# Nanobody design against a Deinococcus thioesterase domain

The target was a thioesterase domain-containing protein from Deinococcus. Its binding site comprised a short helix near the C-terminus, a neighboring strand and the adjoining loops.

Target sequence: MSQSAAVTPAASRLPALNWEDASRSVIQLRYGDLDAMGHVNNARYAEFLEVGRMALSREVGGGADDRSVLARLEINYVRDIRQGQEVAVDTLIERVGRTSWTSVALIRADGVPCAFARSVQVRVDEQGAPRALPEDFAARVAHRSVR

Starting nanobody sequence: EVQLVESGGGLVQAGDSLRLSCTASGRTSSNAYMAWFRQAPGKEREFVSVISWKKGKTDYADSVRGRFSISADSAKNTVYLQMNSLKPEDTAVYYCAVISFYSDGDERSVSIDVHWGQGTQVTVSS

The two are predicted to dock like this:
């Protein structure tokens, strides 16, 4: 038995991480993000997550001209987001590879976790080929790293 | 465990210089980085400068490039931040950090481990 024998609560899809050092982005919901019942379409969550990744990149000084591509995105949906809620995305760096890095993110609505994501980005040159990260990349993002 | 002691903060006038020191004790990896971060009132902690212990390679945030200089004395386990042409917007608590890397089962990537100092206040009056 991994957790309680009869229960898999929604929070079980959320890893137990310390989000205190996360880069936080507030999302302005738009009418087009909502369905007819006033709930955010799950497809929009990827856009919210991108806002978080871009804000973190800008903050750590990876350069406005650094090119990267999103190679993988995993999203665990645990709760709907409704019209009128304050939406925020917390983003942390989990791992750093030679050409890539892994981010984790948590979307909250009114402070309540709604989705968890793990993303892999790859640094690329002008032709789209993978390019080694600067040697100090991990040091630059250290204050936004998972503890 | 690594322990970090910062010193050299204080109150100065705009245009002045100030030199911060950070001495590390305990075991550090030869591949570790030493870095300075700062946190201004009402703002989040931000990167300032970094130096590689092994290679001595340095880098800086754009806001301080050309004014700040990081250096290391590996014999003393000490890193310095020379801050020239100080501006009121440089007012912050400055934190020293040791950044180490650990493999946790994926030899192609690493996790990041950070040890922080207690910080030293720099105040730049106009």
């Amino acid at each position: 038995m991994s957790q309680s024998a009869a229960v898999t609560p929604a929070a079980s899809r959320l890893p137990a991480l310390n989000w205190e050092d996360a880069s936080r982005s507030v999302i302005q919901l738009r009418y087009g993000d909502l369905d007819a019942m006033g709930h955010v379409n799950n497809a929009r969550y990827a856009e919210f997550l991108e806002v978080g990744r871009m804000a973190l990149s800008r903050e750590v000084g990876g350069g406005a001209d650094d090119r990267s591509v999103l190679a993988r995105l995993e999203i665990n949906y645990v709760r709907d987001i409704r019209q009128g809620q304050e939406v925020a995305v917390d983003t942390l760096i989990e791992r750093v590879g030679r050409t890539s890095w892994t981010s984790v993110a948590l979307i909250r609505a009114d402070g309540v976790p709604c989705a968890f994501a793990r993303s892999v980005q790859v640094r690329v040159d002008e032709q789209g080929a993978p390019r080694a990260l600067p040697e100090d990349f991990a040091a630059r993002v250290a204050h936004r790293s998972v503890r | 465990e690594v322990q970090l002691v910062e010193s050299g903060g204080g109150l100065v006038q705009a245009g002045d210089s100030l030199r911060l020191s950070c001495t590390a004790s305990g075991r550090t990896s030869s591949n570790a980085y030493m870095a300075w971060f700062r946190q201004a009132p009402g703002k989040e902690r931000e990167f300032v400068s970094v130096i590689s212990w092994k290679k001595g390679k340095t880098d800086y945030a754009d806001s301080v490039r050309g004014r700040f200089s990081i250096s290391a004395d590996s014999a003393k386990n000490t890193v310095y931040l020379q801050m020239n042409s100080l501006k009121p917007e440089d007012t912050a608590v400055y934190y020293c950090a040791v950044i180490s890397f650990y493999s946790d089962g994926d030899e192609r990537s690493v996790s990041i481990d950070v040890h922080w100092g207690q910080g030293t206040q720099v105040t730049v009056s106009s």

Residues were numbered sequentially along each chain, not by an antibody scheme. All structures and binding changes were computed, and none was measured in the lab. Each mutant was made from the best design up to that point, called the baseline, and compared with it.

## 1. Val114Pro

Val114Pro raised predicted affinity for the target by a large margin. In the binder's CDR3, valine had packed against target Ala142, whereas proline only grazed Ala142 and Ser145. Binder Ser109 also began to pack against target Arg95. Since direct contact at 114 diminished, proline may have helped by stiffening the end of the loop. This mutant became the baseline.

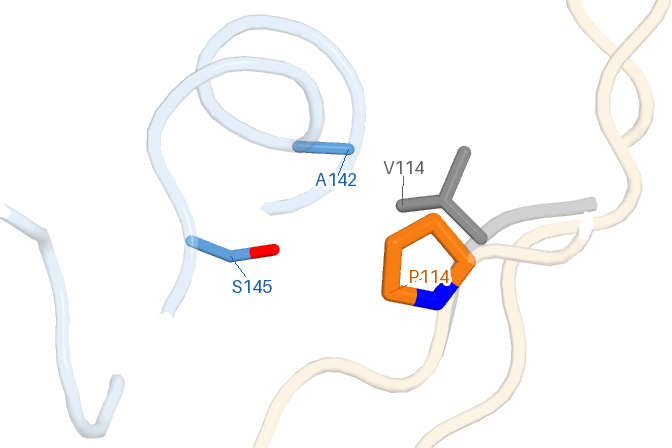
Val114Pro beside target Ala142 and Ser145, with the old side chain gray, the new one orange and target residues blue. Each close-up shows one of several predicted models, with close polar atoms joined by dashes; the text counts only contacts that most of the models share.

## 2. Val110Tyr

Val110Tyr reduced modelled binding and was dropped. Both residues made the same backbone-to-backbone hydrogen bond from CDR3 to target Val96, and the aromatic ring added no contact. The contacts did not explain the loss.

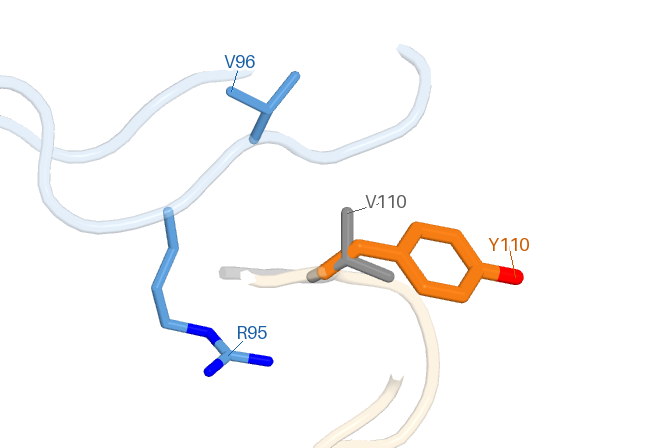
Val110Tyr with target Arg95 and Val96.

## 3. Val110Ile

Per the model, Val110Ile greatly impaired recognition of the target, and it was discarded. The backbone bond to target Val96 survived, while binder Tyr33 and Pro114 gained packing against target Glu135 and Ala142, respectively. However, binder Ser109 lost its backbone hydrogen bond to target Arg95. The extra carbon may have shifted the loop, although size alone could not explain why isoleucine fared worse than tyrosine.

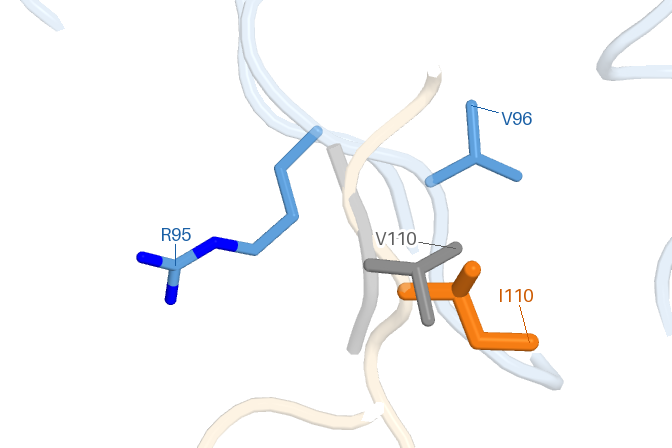
Val110Ile with target Arg95 and Val96.

## 4. Ser109Arg

The predicted effect of Ser109Arg on binding was strongly negative, so the baseline stood. This CDR3 serine had packed against target Arg95 and hydrogen-bonded to it through both backbone and side chain. The mutant could not be placed on the target with confidence, leaving its contacts unknown. Repulsion between the new arginine and Arg95 was a plausible cause.

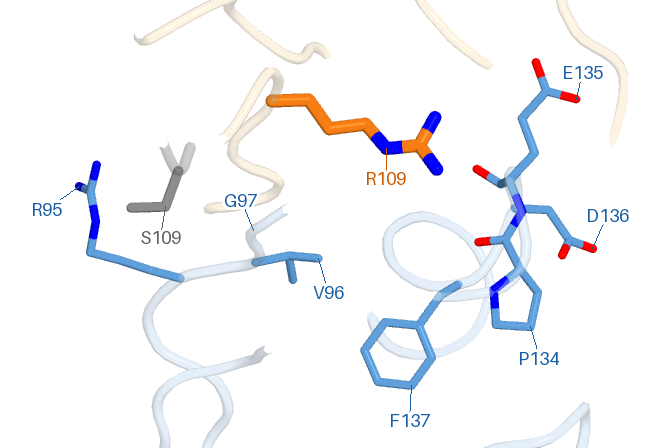
Ser109Arg laid onto the earlier design's pose, with target residues including Arg95, Val96, Gly97 and Glu135.

## 5. Arg108Asn

Arg108Asn brought an increase in predicted binding. Before and after the mutation, this CDR3 position only brushed target Gly97 and Arg98. No new contact accounted for the gain, but removing a positive charge near Arg98 may have eased repulsion. The baseline became Val114Pro/Arg108Asn.

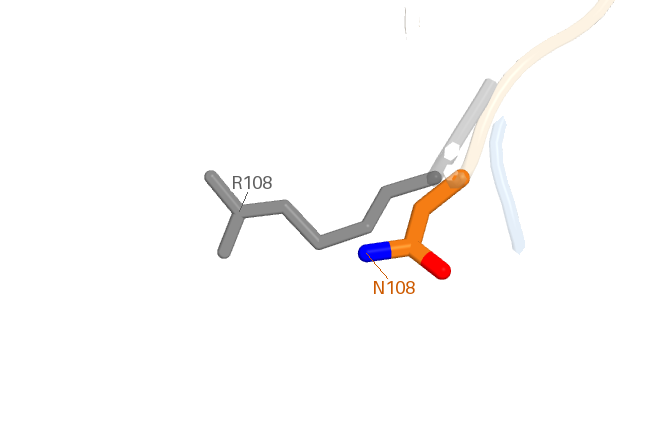
Arg108Asn, with no target residue close enough to be drawn.

## 6. Val110Tyr

On the updated baseline, Val110Tyr lowered predicted affinity. Tyrosine kept the backbone bond to target Val96 and this time packed against Val96 and Ala138, while binder Val50 gained packing against target Ala139. The added contact did not make the larger residue beneficial, which suggested that valine better suited the local shape of the loop. Val110 was retained.

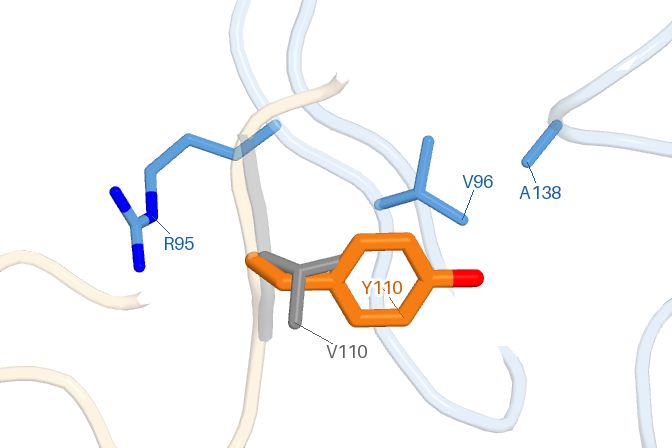
Val110Tyr with target Arg95, Val96 and Ala138.

## 7. Ile99Val

Ile99Val sharply reduced modelled binding and was not kept. Like isoleucine, valine packed against Ala139 and Ala142 of the target helix from the start of CDR3. Elsewhere, binder Ser109 stopped packing against target Arg95, and binder Ile112 against target Ala142. Alanines offer little protruding surface, so isoleucine's extra reach may have been needed to fill the space and support the rest of the loop.

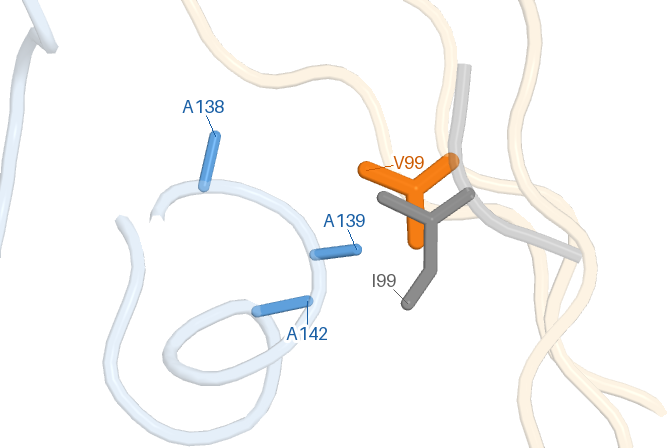
Ile99Val facing target Ala138, Ala139 and Ala142.

## 8. Ser111Glu

According to the model, Ser111Glu severely impaired recognition, and it was set aside. The CDR3 serine had hydrogen-bonded to target Arg95, whereas glutamate packed against that arginine and formed a salt bridge with it. Binder Ser109 lost its backbone hydrogen bond to Arg95. Despite the complementary charge, the longer side chain may have crowded an arginine already engaged by other CDR3 residues.

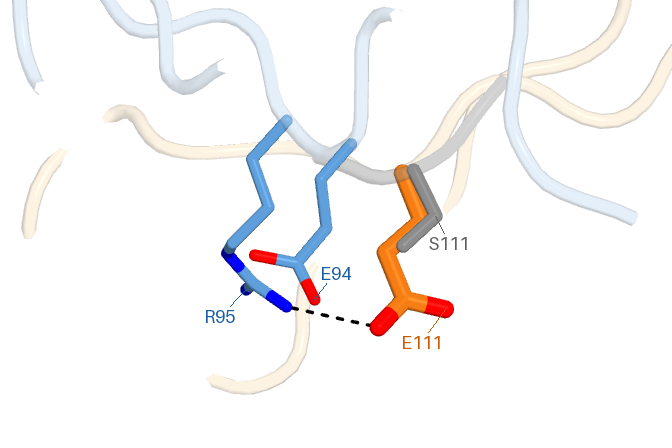
Ser111Glu with target Glu94 and Arg95.

## 9. Ile99Pro

The effect of Ile99Pro on computed binding was strongly negative, and isoleucine stayed. Ile99 had packed against target Ala139 and Ala142, but the proline mutant gave no reliable bound structure. Like valine, proline has less reach than isoleucine, and its ring may also have distorted the backbone at the base of CDR3.

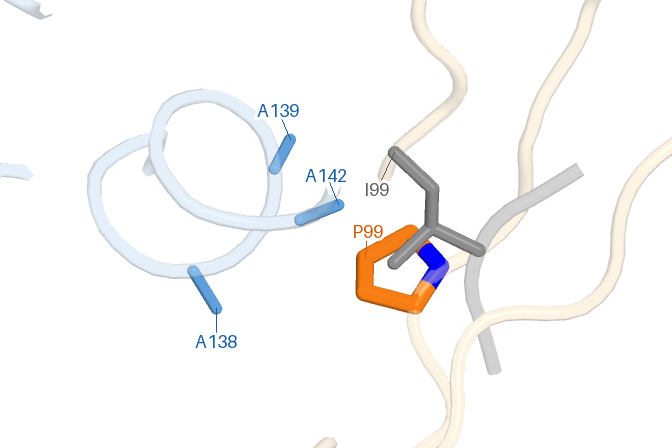
Ile99Pro with target Ala138, Ala139 and Ala142.

## 10. Phe101Leu

For Phe101Leu, the prediction was an increase in binding. The CDR3 phenylalanine had packed against target Ala138, which leucine hardly reached. Meanwhile, binder Val50 gained packing against target Ala139, and binder Asp113 formed a salt bridge with target Arg147. The smaller side chain may have let the nanobody settle more comfortably against the helix. The baseline became Val114Pro/Arg108Asn/Phe101Leu.

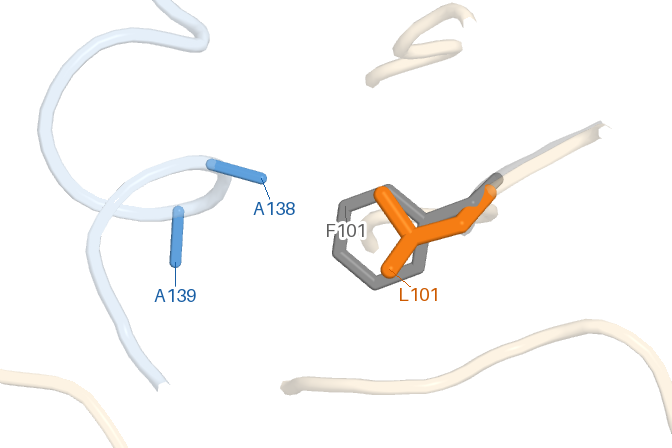
Phe101Leu beside target Ala138 and Ala139.

## 11. Ser109Asp

Ser109Asp kept predicted affinity at about the baseline level and was not adopted. Aspartate preserved the backbone hydrogen bond to target Arg95 but lost serine's side-chain bond, and it formed no salt bridge. The serine hydroxyl therefore appeared dispensable.

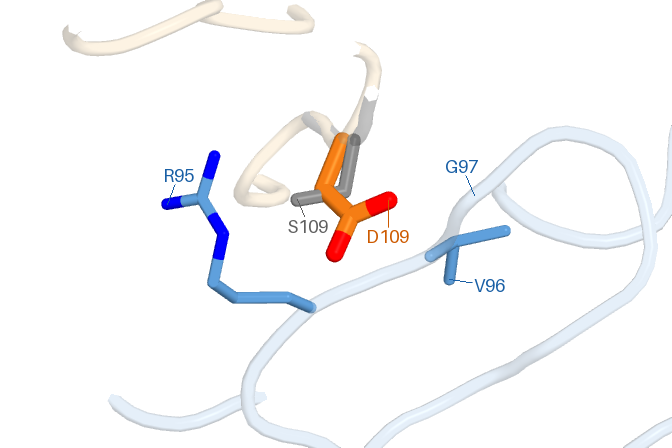
Ser109Asp with target Arg95, Val96 and Gly97.

## 12. Lys57Arg

Lys57Arg did essentially nothing to modelled binding, so lysine remained. Either positive side chain formed a salt bridge from CDR2 to target Glu135. The bridge between binder Asp113 and target Arg147 disappeared without evident cost, suggesting that it contributed little.

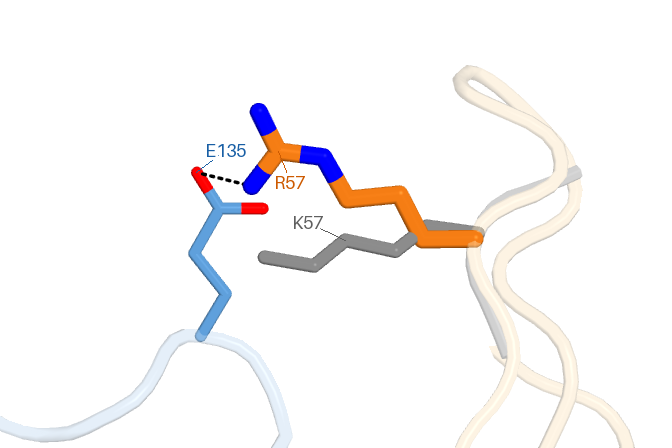
Lys57Arg with target Glu135.

## 13. Ser109Phe

Per the model, Ser109Phe probably left recognition intact, and the baseline was unchanged. Phenylalanine traded serine's hydrogen bonds to target Arg95 for packing against target Arg95, Val96, Gly97 and Thr102. The bridge from binder Asp113 to target Arg147 was again lost. Packing may have compensated for the missing hydrogen bonds. This tolerance of bulk pointed to charge, rather than size, as the likelier problem with Ser109Arg.

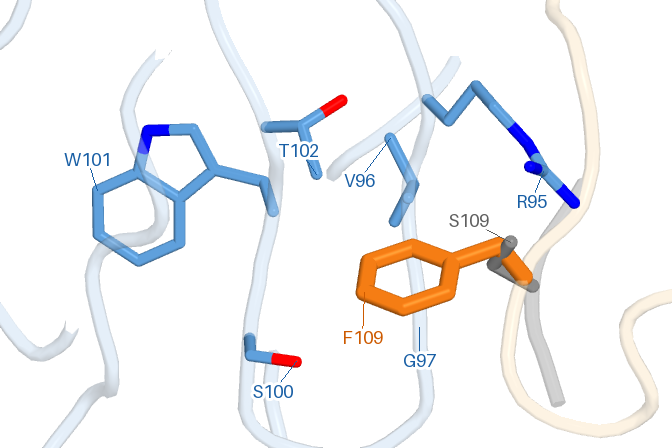
Ser109Phe with target residues including Arg95, Val96, Gly97 and Thr102.

## 14. Lys55Arg

The predicted effect of Lys55Arg was neutral, and it was not carried forward. In the baseline, this CDR2 lysine made only marginal contact with target Glu135, whereas arginine formed a salt bridge. Binder Lys57 already paired with that glutamate, so another positive partner may have been redundant.

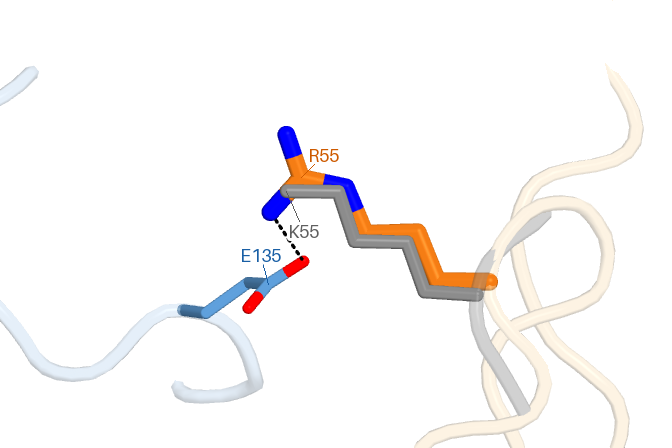
Lys55Arg with target Glu135.

## 15. Ile112Phe

Ile112Phe produced a decrease in predicted binding and was dropped. The CDR3 isoleucine had packed between the target's strand and helix, against Val96, Ala138, Ala142 and Ser145. Phenylalanine gave up Ala142 but additionally reached Ile93, Arg95 and Val141. Binder Phe37 and Pro114 gained packing against target Ala142 and Ser145, respectively.

CDR2, however, lost the packing of Val50 against target Ala139 and of Asp59 against target Asp136, along with the salt bridge from Lys57 to target Glu135. The ring may have tilted the nanobody, adding local contact at the expense of CDR2.

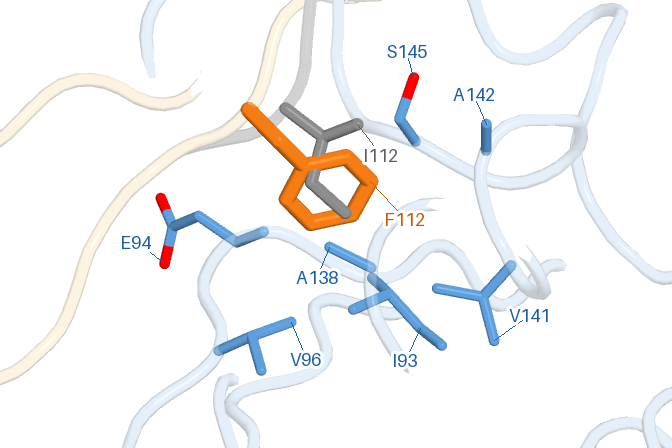
Ile112Phe among target residues including Ile93, Val96, Ala138, Val141, Ala142 and Ser145.

## Final design

The best design was Val114Pro/Arg108Asn/Phe101Leu. It was predicted to bind far better than the starting nanobody, with a confidently modelled interface.

Final nanobody sequence: EVQLVESGGGLVQAGDSLRLSCTASGRTSSNAYMAWFRQAPGKEREFVSVISWKKGKTDYADSVRGRFSISADSAKNTVYLQMNSLKPEDTAVYYCAVISLYSDGDENSVSIDPHWGQGTQVTVSS

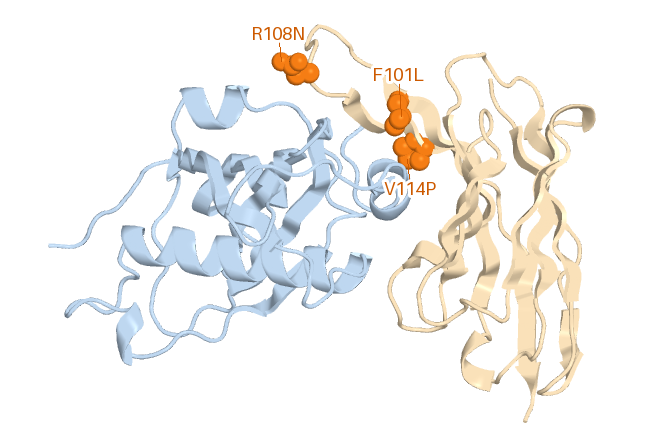
The final complex, with the target pale blue, the binder pale orange and side chains that differ from the start as orange spheres.

## What the predictions favored

The target's alanine-rich helix favored closely fitted aliphatic side chains on the binder: isoleucine at 99 and 112, leucine over phenylalanine at 101, and proline over valine at 114. Along the target strand, the predictions favored Val110, whose backbone bonded to Val96, and the small, polar Ser111. Binder position 109 tolerated serine, aspartate or phenylalanine, and 108 did better with asparagine than arginine.

Charged and framework contacts, mostly untested by mutation, completed the modelled interface. Binder Asp104 and Asp106 paired with target Arg95, Asp59 with Arg140, and Glu44 with Arg144, while either lysine or arginine at 57 paired with Glu135. Binder Phe37, Arg45 and Trp116 packed against target His143, and Phe47 against Arg140.

The changes to avoid were arginine at binder positions 108 and 109 near the target's arginines, shorter residues at 99, and larger ones at 110, 111 or 112. Extra packing or an added salt bridge did not reliably improve predicted binding, which seemed to depend more on how CDR3 fitted as a whole.